# Reading a nanobody interface on ribosomal protein uL13

The surface in question joins the face of a helix, a short strand and neighboring loops, mixing hydrophobic side chains with polar and positively charged ones. It belongs to the large ribosomal subunit protein uL13 from the Parcubacteria group, and a 122-residue nanobody covers it. All structures and binding outcomes here are computed predictions, not measurements.

Target sequence: MTMARIIHTIDAADKIAGRLASQIAVLLQGKHKPSYQPNIDGGDAVHIENAGKMRFSGKKLEKKVYHRFTGYPGGIRTTRLSELFENRPEHVLRMMVQNMLPKNKLRNGMLKRLSFVKDKK

Starting nanobody: QVQLQESGGGLVQAGGSLRLSCAAAGRTSSIFATGWFRQAPGKEREFVGTMFSDISFTYYADSVKGRFIISRDNAKNTVYLQMNSLKPEDTAVYYCAAVTGPDLREEGYKYWGQGTQVTVSS

Computed backbone of the complex, before any changes:
């Protein structure tokens, strides 16, 4: 079966990050297509421009933190969303999309189709 | 909490064009996507196309791709369906529908208009 995948280029500037991540997740899964089946990876590719210019609703940028286990006792590390977004905005969006995808064998393939276009050119 | 109203239906000769409108009222900022569906007599309702509310994305059923164009006017809270090169098999009641979350299956569209009849004569 030949699956035609479309590449969607989306400008993230001024988009609310949570809503944008949900939209990306729909496109990566192919849930916008009537032919969608959960066990078939028929989704599209998404290229994101300007991830660093996303907005966040309310005060999430200031207040949200992420916890990470370091793999040894007492090793919980906390990172603020504002810090992570300043340094790695593409990673923030990728994490948000990853958390909205079903946890199955197709997930990594979907995430590979999410890419970020360099802004400086 | 979202009200939708279609307009613009009518009788048109094959090969002709018609533009449908879907005016939205109420909590229109909550709309994730607006879809167009159609139902011919004796057939199941079928997907025509969808448009996301705040990014430049549209998707069309294969049967209308290249002939139908979805657009919007955000100032009027209105989504349009431009139907070109109409064929008799496009005859149906056309519905617009809205969903407020990412579930774009037909069942996920919670707000529906009343429908507008499009008849394409040969």
């Amino acid at each position: 079966m030949t699956m035609a995948r479309i590449i969607h280029t989306i400008d993230a500037a001024d988009k609310i990050a949570g809503r944008l991540a949900s939209q990306i997740a729909v496109l990566l899964q192919g849930k916008h297509k009537p032919s969608y089946q959960p066990n078939i990876d028929g989704g599209d590719a998404v290229h994101i421009e300007n991830a660093g210019k996303m907005r966040f609703s309310g005060k999430k940028l200031e207040k949200k933190v992420y916890h990470r286990f370091t793999g040894y006792p007492g090793g919980i590390r906390t990172t603020r969303l504002s810090e992570l977004f300043e340094n790695r905005p593409e990673h923030v969006l990728r994490m948000m999309v990853q958390n909205m995808l079903p946890k199955n064998k197709l997930r990594n393939g979907m995430l590979k189709r999410l890419s970020f276009v360099k802004d400086k050119k | 909490q979202v009200q939708l109203q279609e307009s613009g239906g009518g009788l048109v000769q094959a090969g002709g064009s018609l533009r449908l409108s879907c005016a939205a009222a109420g909590r229109t900022s909550s709309i994730f996507a607006t879809g167009w569906f159609r139902q011919a007599p004796g057939k199941e309702r079928e997907f025509v196309g969808t448009m996301f509310s705040d990014i430049s994305f549209t998707y069309y059923a294969d049967s209308v791709k290249g002939r139908f164009i979805i657009s919007r006017d955000n100032a009027k809270n209105t989504v349009y369906l431009q139907m070109n090169s109409l064929k008799p098999e496009d005859t149906a009641v056309y519905y617009c529908a809205a969903v407020t979350g990412p579930d774009l299956r037909e069942e996920g569209y919670k707000y529906w208009g009343q429908g507008t009849q499009v008849t394409v004569s040969s």

Numbering runs sequentially along each chain, without an antibody scheme. The nanobody's three binding loops are CDR1, CDR2 and CDR3. Each design is made from the running best, initially the starting nanobody, and compared with it.

## Y59E

The binder's Y59, in CDR2, rests against the target's loop residues H32, K33 and P34. True or false: glutamate here strengthens binding? False; predicted binding gets far weaker. No reliable pose emerges. Glutamate might seem a good partner for K33, but its charge probably cannot make up for losing a broad aromatic ring.

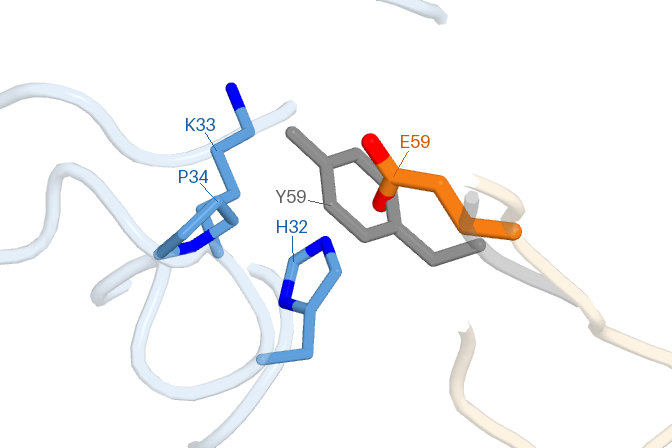
Y59E beside target H32, K33 and P34, with the old side chain gray, the new one orange and target residues blue. In every panel, a dashed line is a polar contact in that particular model; some don't hold up in repeat predictions, and the text doesn't count them.

## S53D/I55Q

In CDR2, S53 hydrogen-bonds to target R19, while I55 lies against target I10, K15 and Q23. Is the interaction likely to be reinforced by S53D/I55Q? No, it is likely left as is, and the running best stays.

D53 only grazes R19, and Q55 finds no lasting partner. Binder D54 moves its salt bridge from R19 to K15, binder R105 meets target Y36, and binder Y59 leaves target P34. These gains and losses may cancel.

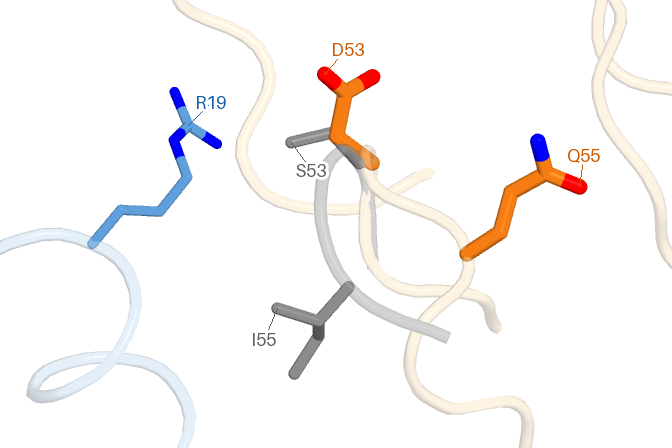
S53D/I55Q near target R19, with the old binder overlaid on the new pose.

## I55S

Now I55 alone changes, putting a small, polar serine where isoleucine touches target I10, K15 and Q23. What should we expect? Binding is likely impaired. S55 holds no stable contact, and binder D54 again switches from target R19 to K15. Lost hydrophobic packing is a plausible cause; in the previous design, the longer glutamine or the accompanying aspartate may compensate.

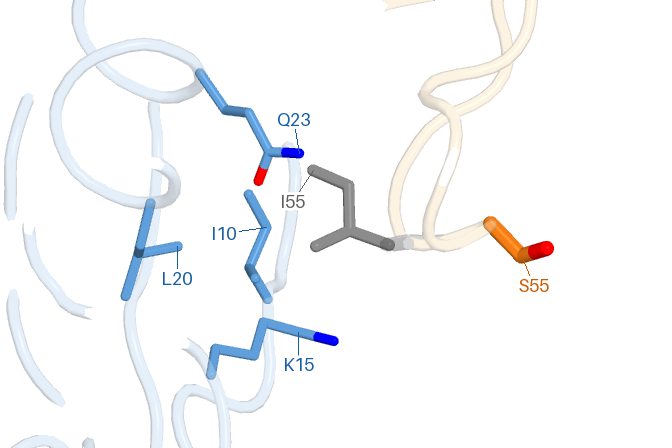
I55S with target I10, K15, L20 and Q23.

## L104A

L104, in CDR3, leans on target H32. Is binding enhanced by trimming it to alanine? No, it is predicted to diminish. The binder's placement becomes uncertain, perhaps because a methyl group cannot reach the histidine as leucine does.

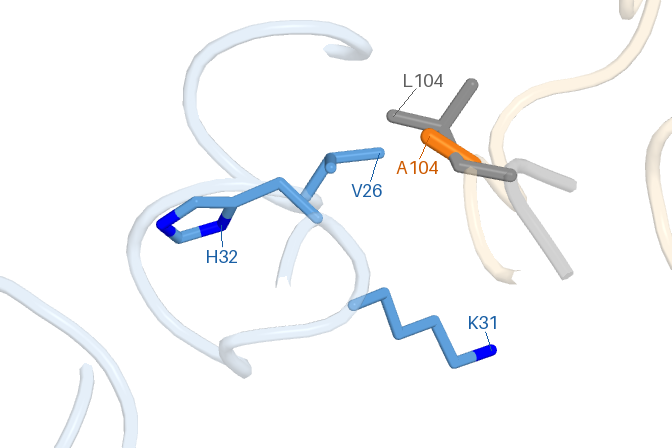
L104A with target V26, K31 and H32.

## D54G/L104G

D54, in CDR2, forms a salt bridge with target R19 and a hydrogen bond with target Q23, while binder L104 touches target H32. Is binding lost when both become glycine? Yes, predicted binding declines sharply, leaving no dependable pose. Removing both side chains probably costs contacts and loosens the loops, though the share due to D54G cannot be separated.

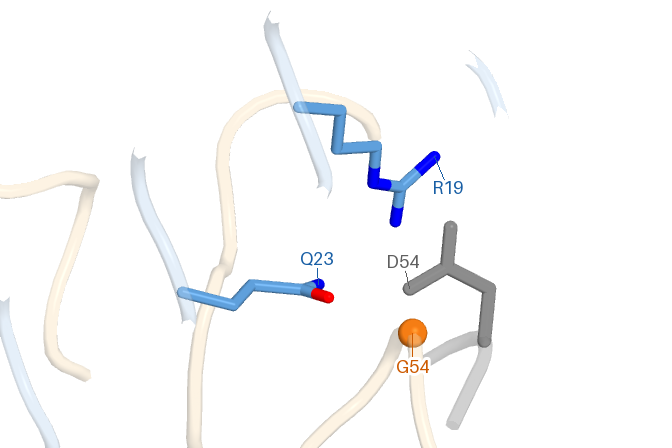
D54G with target R19 and Q23.

## S29K

S29, in CDR1, just brushes target R19. Is it true that lysine here strengthens binding? No, computed binding is essentially unchanged. K29 makes a backbone hydrogen bond to R19, while binder S53 loses its bond to that arginine, which looks like an even trade.

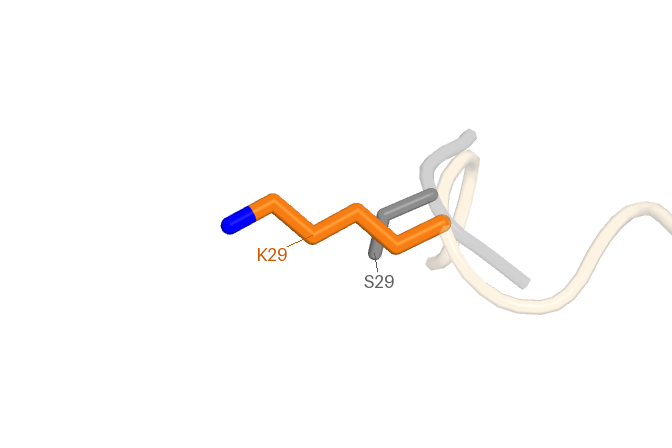
S29K, with no target residue near enough to draw.

## F57H

F57, in CDR2, sits against target H8, L27 and H32. Is histidine likely to reinforce the interaction? No, it likely undermines it severely. No trustworthy pose is found. One inference is that a polar ring is poorly accommodated beside a leucine and two other histidines.

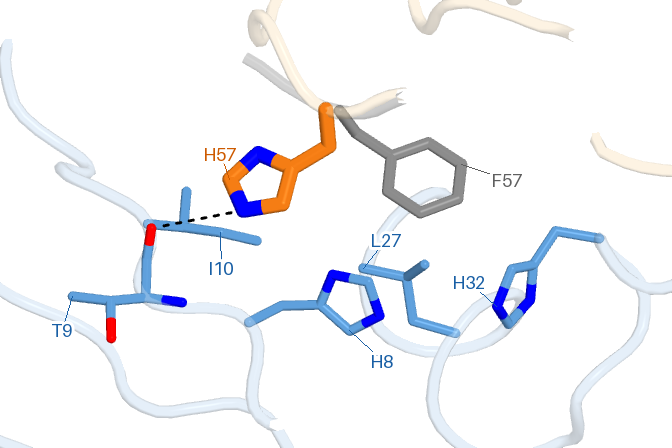
F57H with target H8, T9, I10, L27 and H32.

## S29T/S30I

Both of these CDR1 serines lie at the fringe of target R19. How should threonine and isoleucine fare against the running best? Binding is likely comparable. T29 gains a backbone hydrogen bond to R19, while I30 hardly reaches it, suggesting that these side chains contribute little.

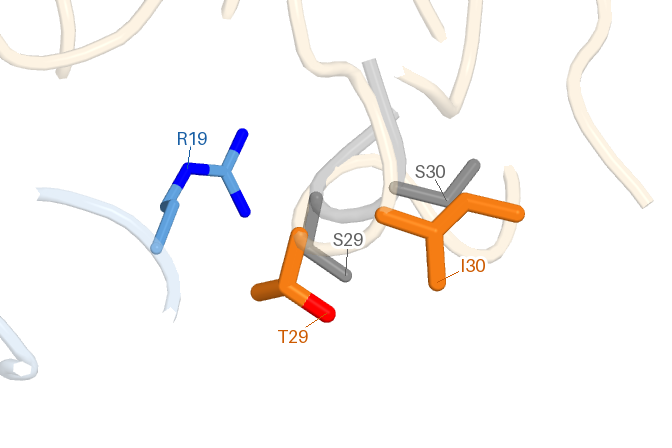
S29T/S30I near target R19.

## F32V

F32, in CDR1, covers S22, Q23 and V26 on the target helix. Is binding enhanced by valine? No, it is greatly diminished in the prediction, and the pose is unresolved. Valine is hydrophobic too, but presumably too short to span this stretch of helix.

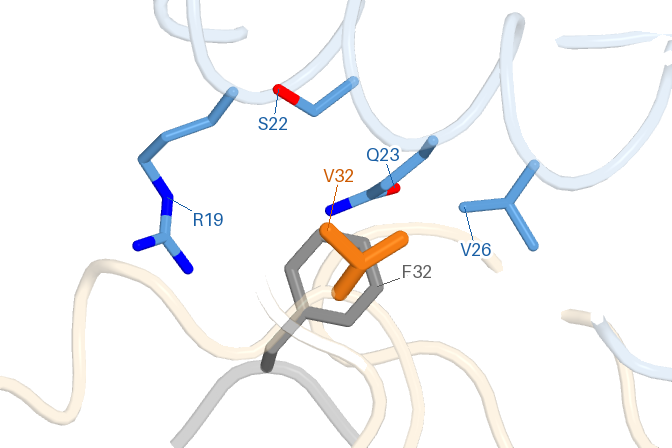
F32V with target R19, S22, Q23 and V26.

## S30E

Binder S30 makes only glancing contact with target R19. Is binding lost with glutamate here? No, it is predicted to be preserved, and the starting nanobody remains the running best. Despite its complementary charge, E30 also just skims R19, apparently too peripheral to form a salt bridge.

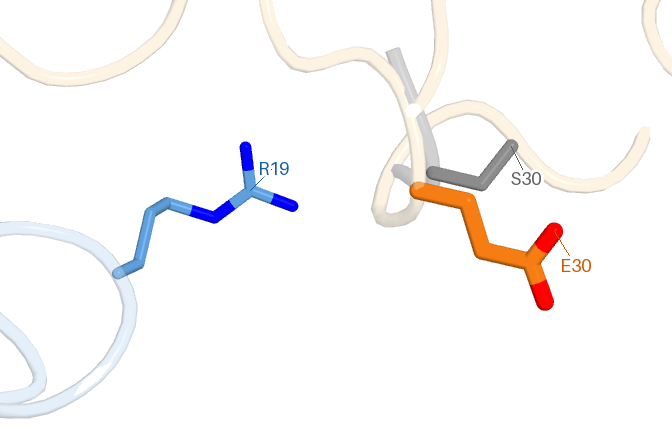
S30E near target R19.

## T50I/D103Y

Neither T50 in CDR2 nor D103 in CDR3 touches the target consistently. True or false: T50I/D103Y strengthens binding? True, predicted binding improves, and this design becomes the running best.

Neither new residue makes a lasting contact either. Binder S53 exchanges its hydrogen bond to target R19 for a backbone hydrogen bond to target Q23. The contacts do not clearly explain the gain, and neither replacement can be credited alone.

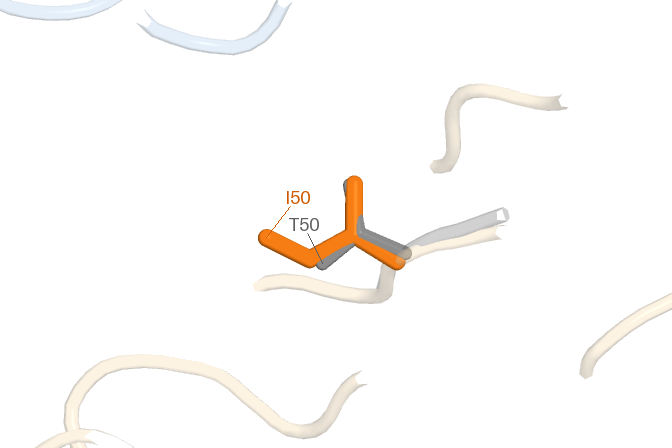
T50I, with no target residue near enough to draw.

## F52Y

F52, in CDR2, presses on Q23, V26 and L27 of the target helix. Is the interaction likely to be reinforced by tyrosine, which adds just a hydroxyl? No, it is likely much weakened. There is no convincing pose, possibly because this largely hydrophobic patch offers the hydroxyl neither room nor a suitable partner.

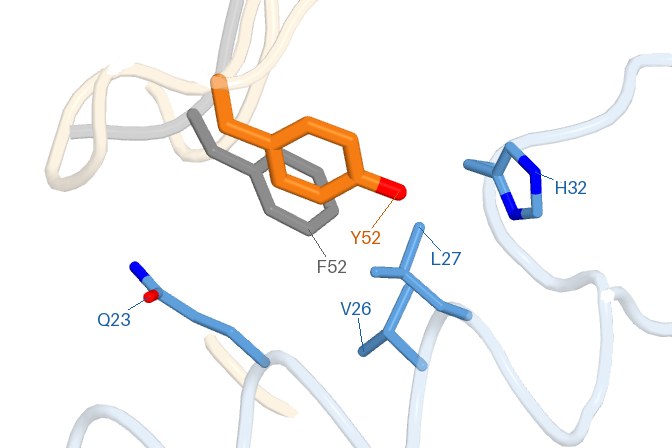
F52Y with target Q23, V26, L27 and H32.

## F57A

Return to binder F57 and its contacts with target H8, L27 and H32. What do we expect from alanine? Binding is likely improved, and F57A joins T50I/D103Y in the running best.

A57 still touches H8 and L27. Binder I50 and F52 now meet H32, and binder Y59 reaches target I6, although binder I55 leaves target K15. A small nonpolar residue may let its neighbors settle closer, whereas histidine keeps much of the bulk and adds polarity. The histidine design lacks T50I/D103Y, however, so the comparison is imperfect.

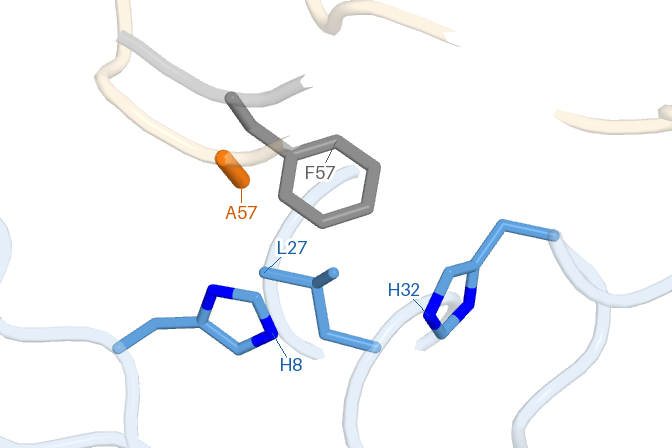
F57A with target H8, L27 and H32.

## F52T

Binder F52 now contacts target H32 as well as Q23, V26 and L27. Is binding enhanced by threonine? No, modelled binding falls steeply, and no pose can be trusted. Threonine probably leaves the ring's space unfilled. Together with the tyrosine result, this suggests that both the size and the nonpolar character of phenylalanine matter.

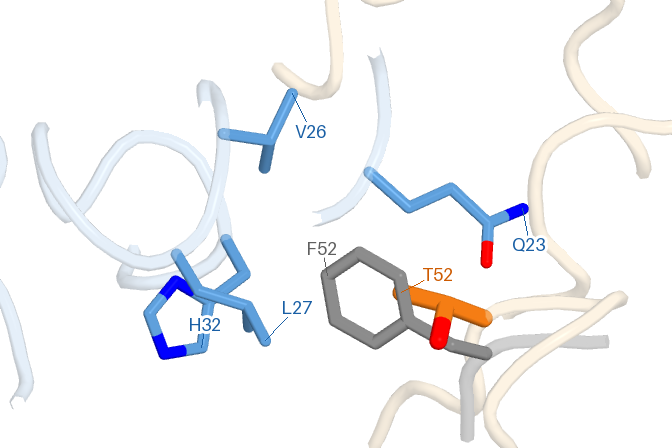
F52T with target Q23, V26, L27 and H32.

## V99A

V99, in CDR3, has no persistent contact with the target. Is binding lost with alanine? No, the prediction is a gain, and the replacement is kept. A99 makes no stable contact either, and binder L104 gives up contacts with target V26 and K31. The contacts do not account for the improvement; a shift in how CDR3 sits is one possibility.

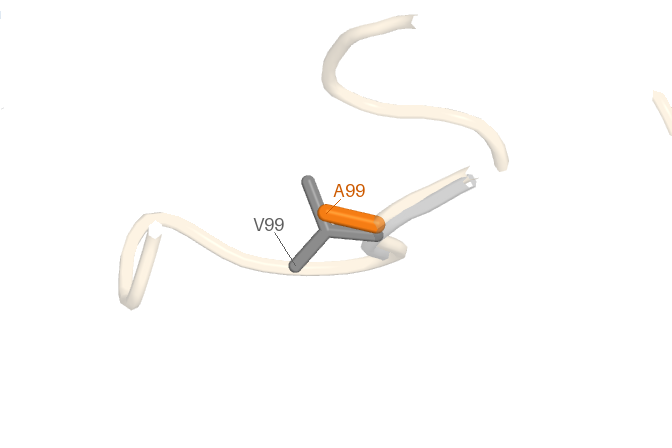
V99A, with no target residue near enough to draw.

## What this target asks of a binder

The best design overall carries T50I/F57A/V99A/D103Y. It is predicted to bind far better than the starting nanobody, with a confidently modelled interface.

Final sequence: QVQLQESGGGLVQAGGSLRLSCAAAGRTSSIFATGWFRQAPGKEREFVGIMFSDISATYYADSVKGRFIISRDNAKNTVYLQMNSLKPEDTAVYYCAAATGPYLREEGYKYWGQGTQVTVSS

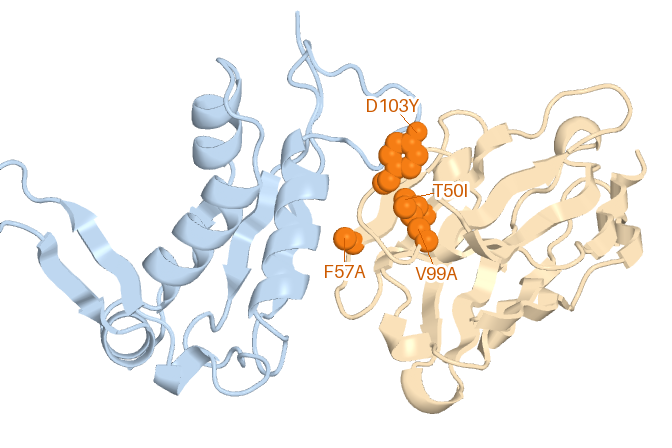
The final complex, with the target pale blue, the binder pale orange and side chains that differ from the start as orange spheres.

The predictions favor an aromatic core on the binder: phenylalanines at 32 and 52 over the target helix, and tyrosine at 59 along the target's H32, K33 and P34. Around it, they favor sizeable aliphatic side chains, with L104 on target H32 and I55 on target I10 and Q23. Binder D54 retains its salt bridge to target R19, though no design tests it alone.

Alanine is favored at binder positions 57 and 99, in the company of the I50 and Y103 pair, while the replacements tried at 29 and 30 make little difference. The predictions argue against shrinking F32, F52 or L104, adding a hydroxyl to F52, or placing serine at 55, histidine at 57 or glutamate at 59.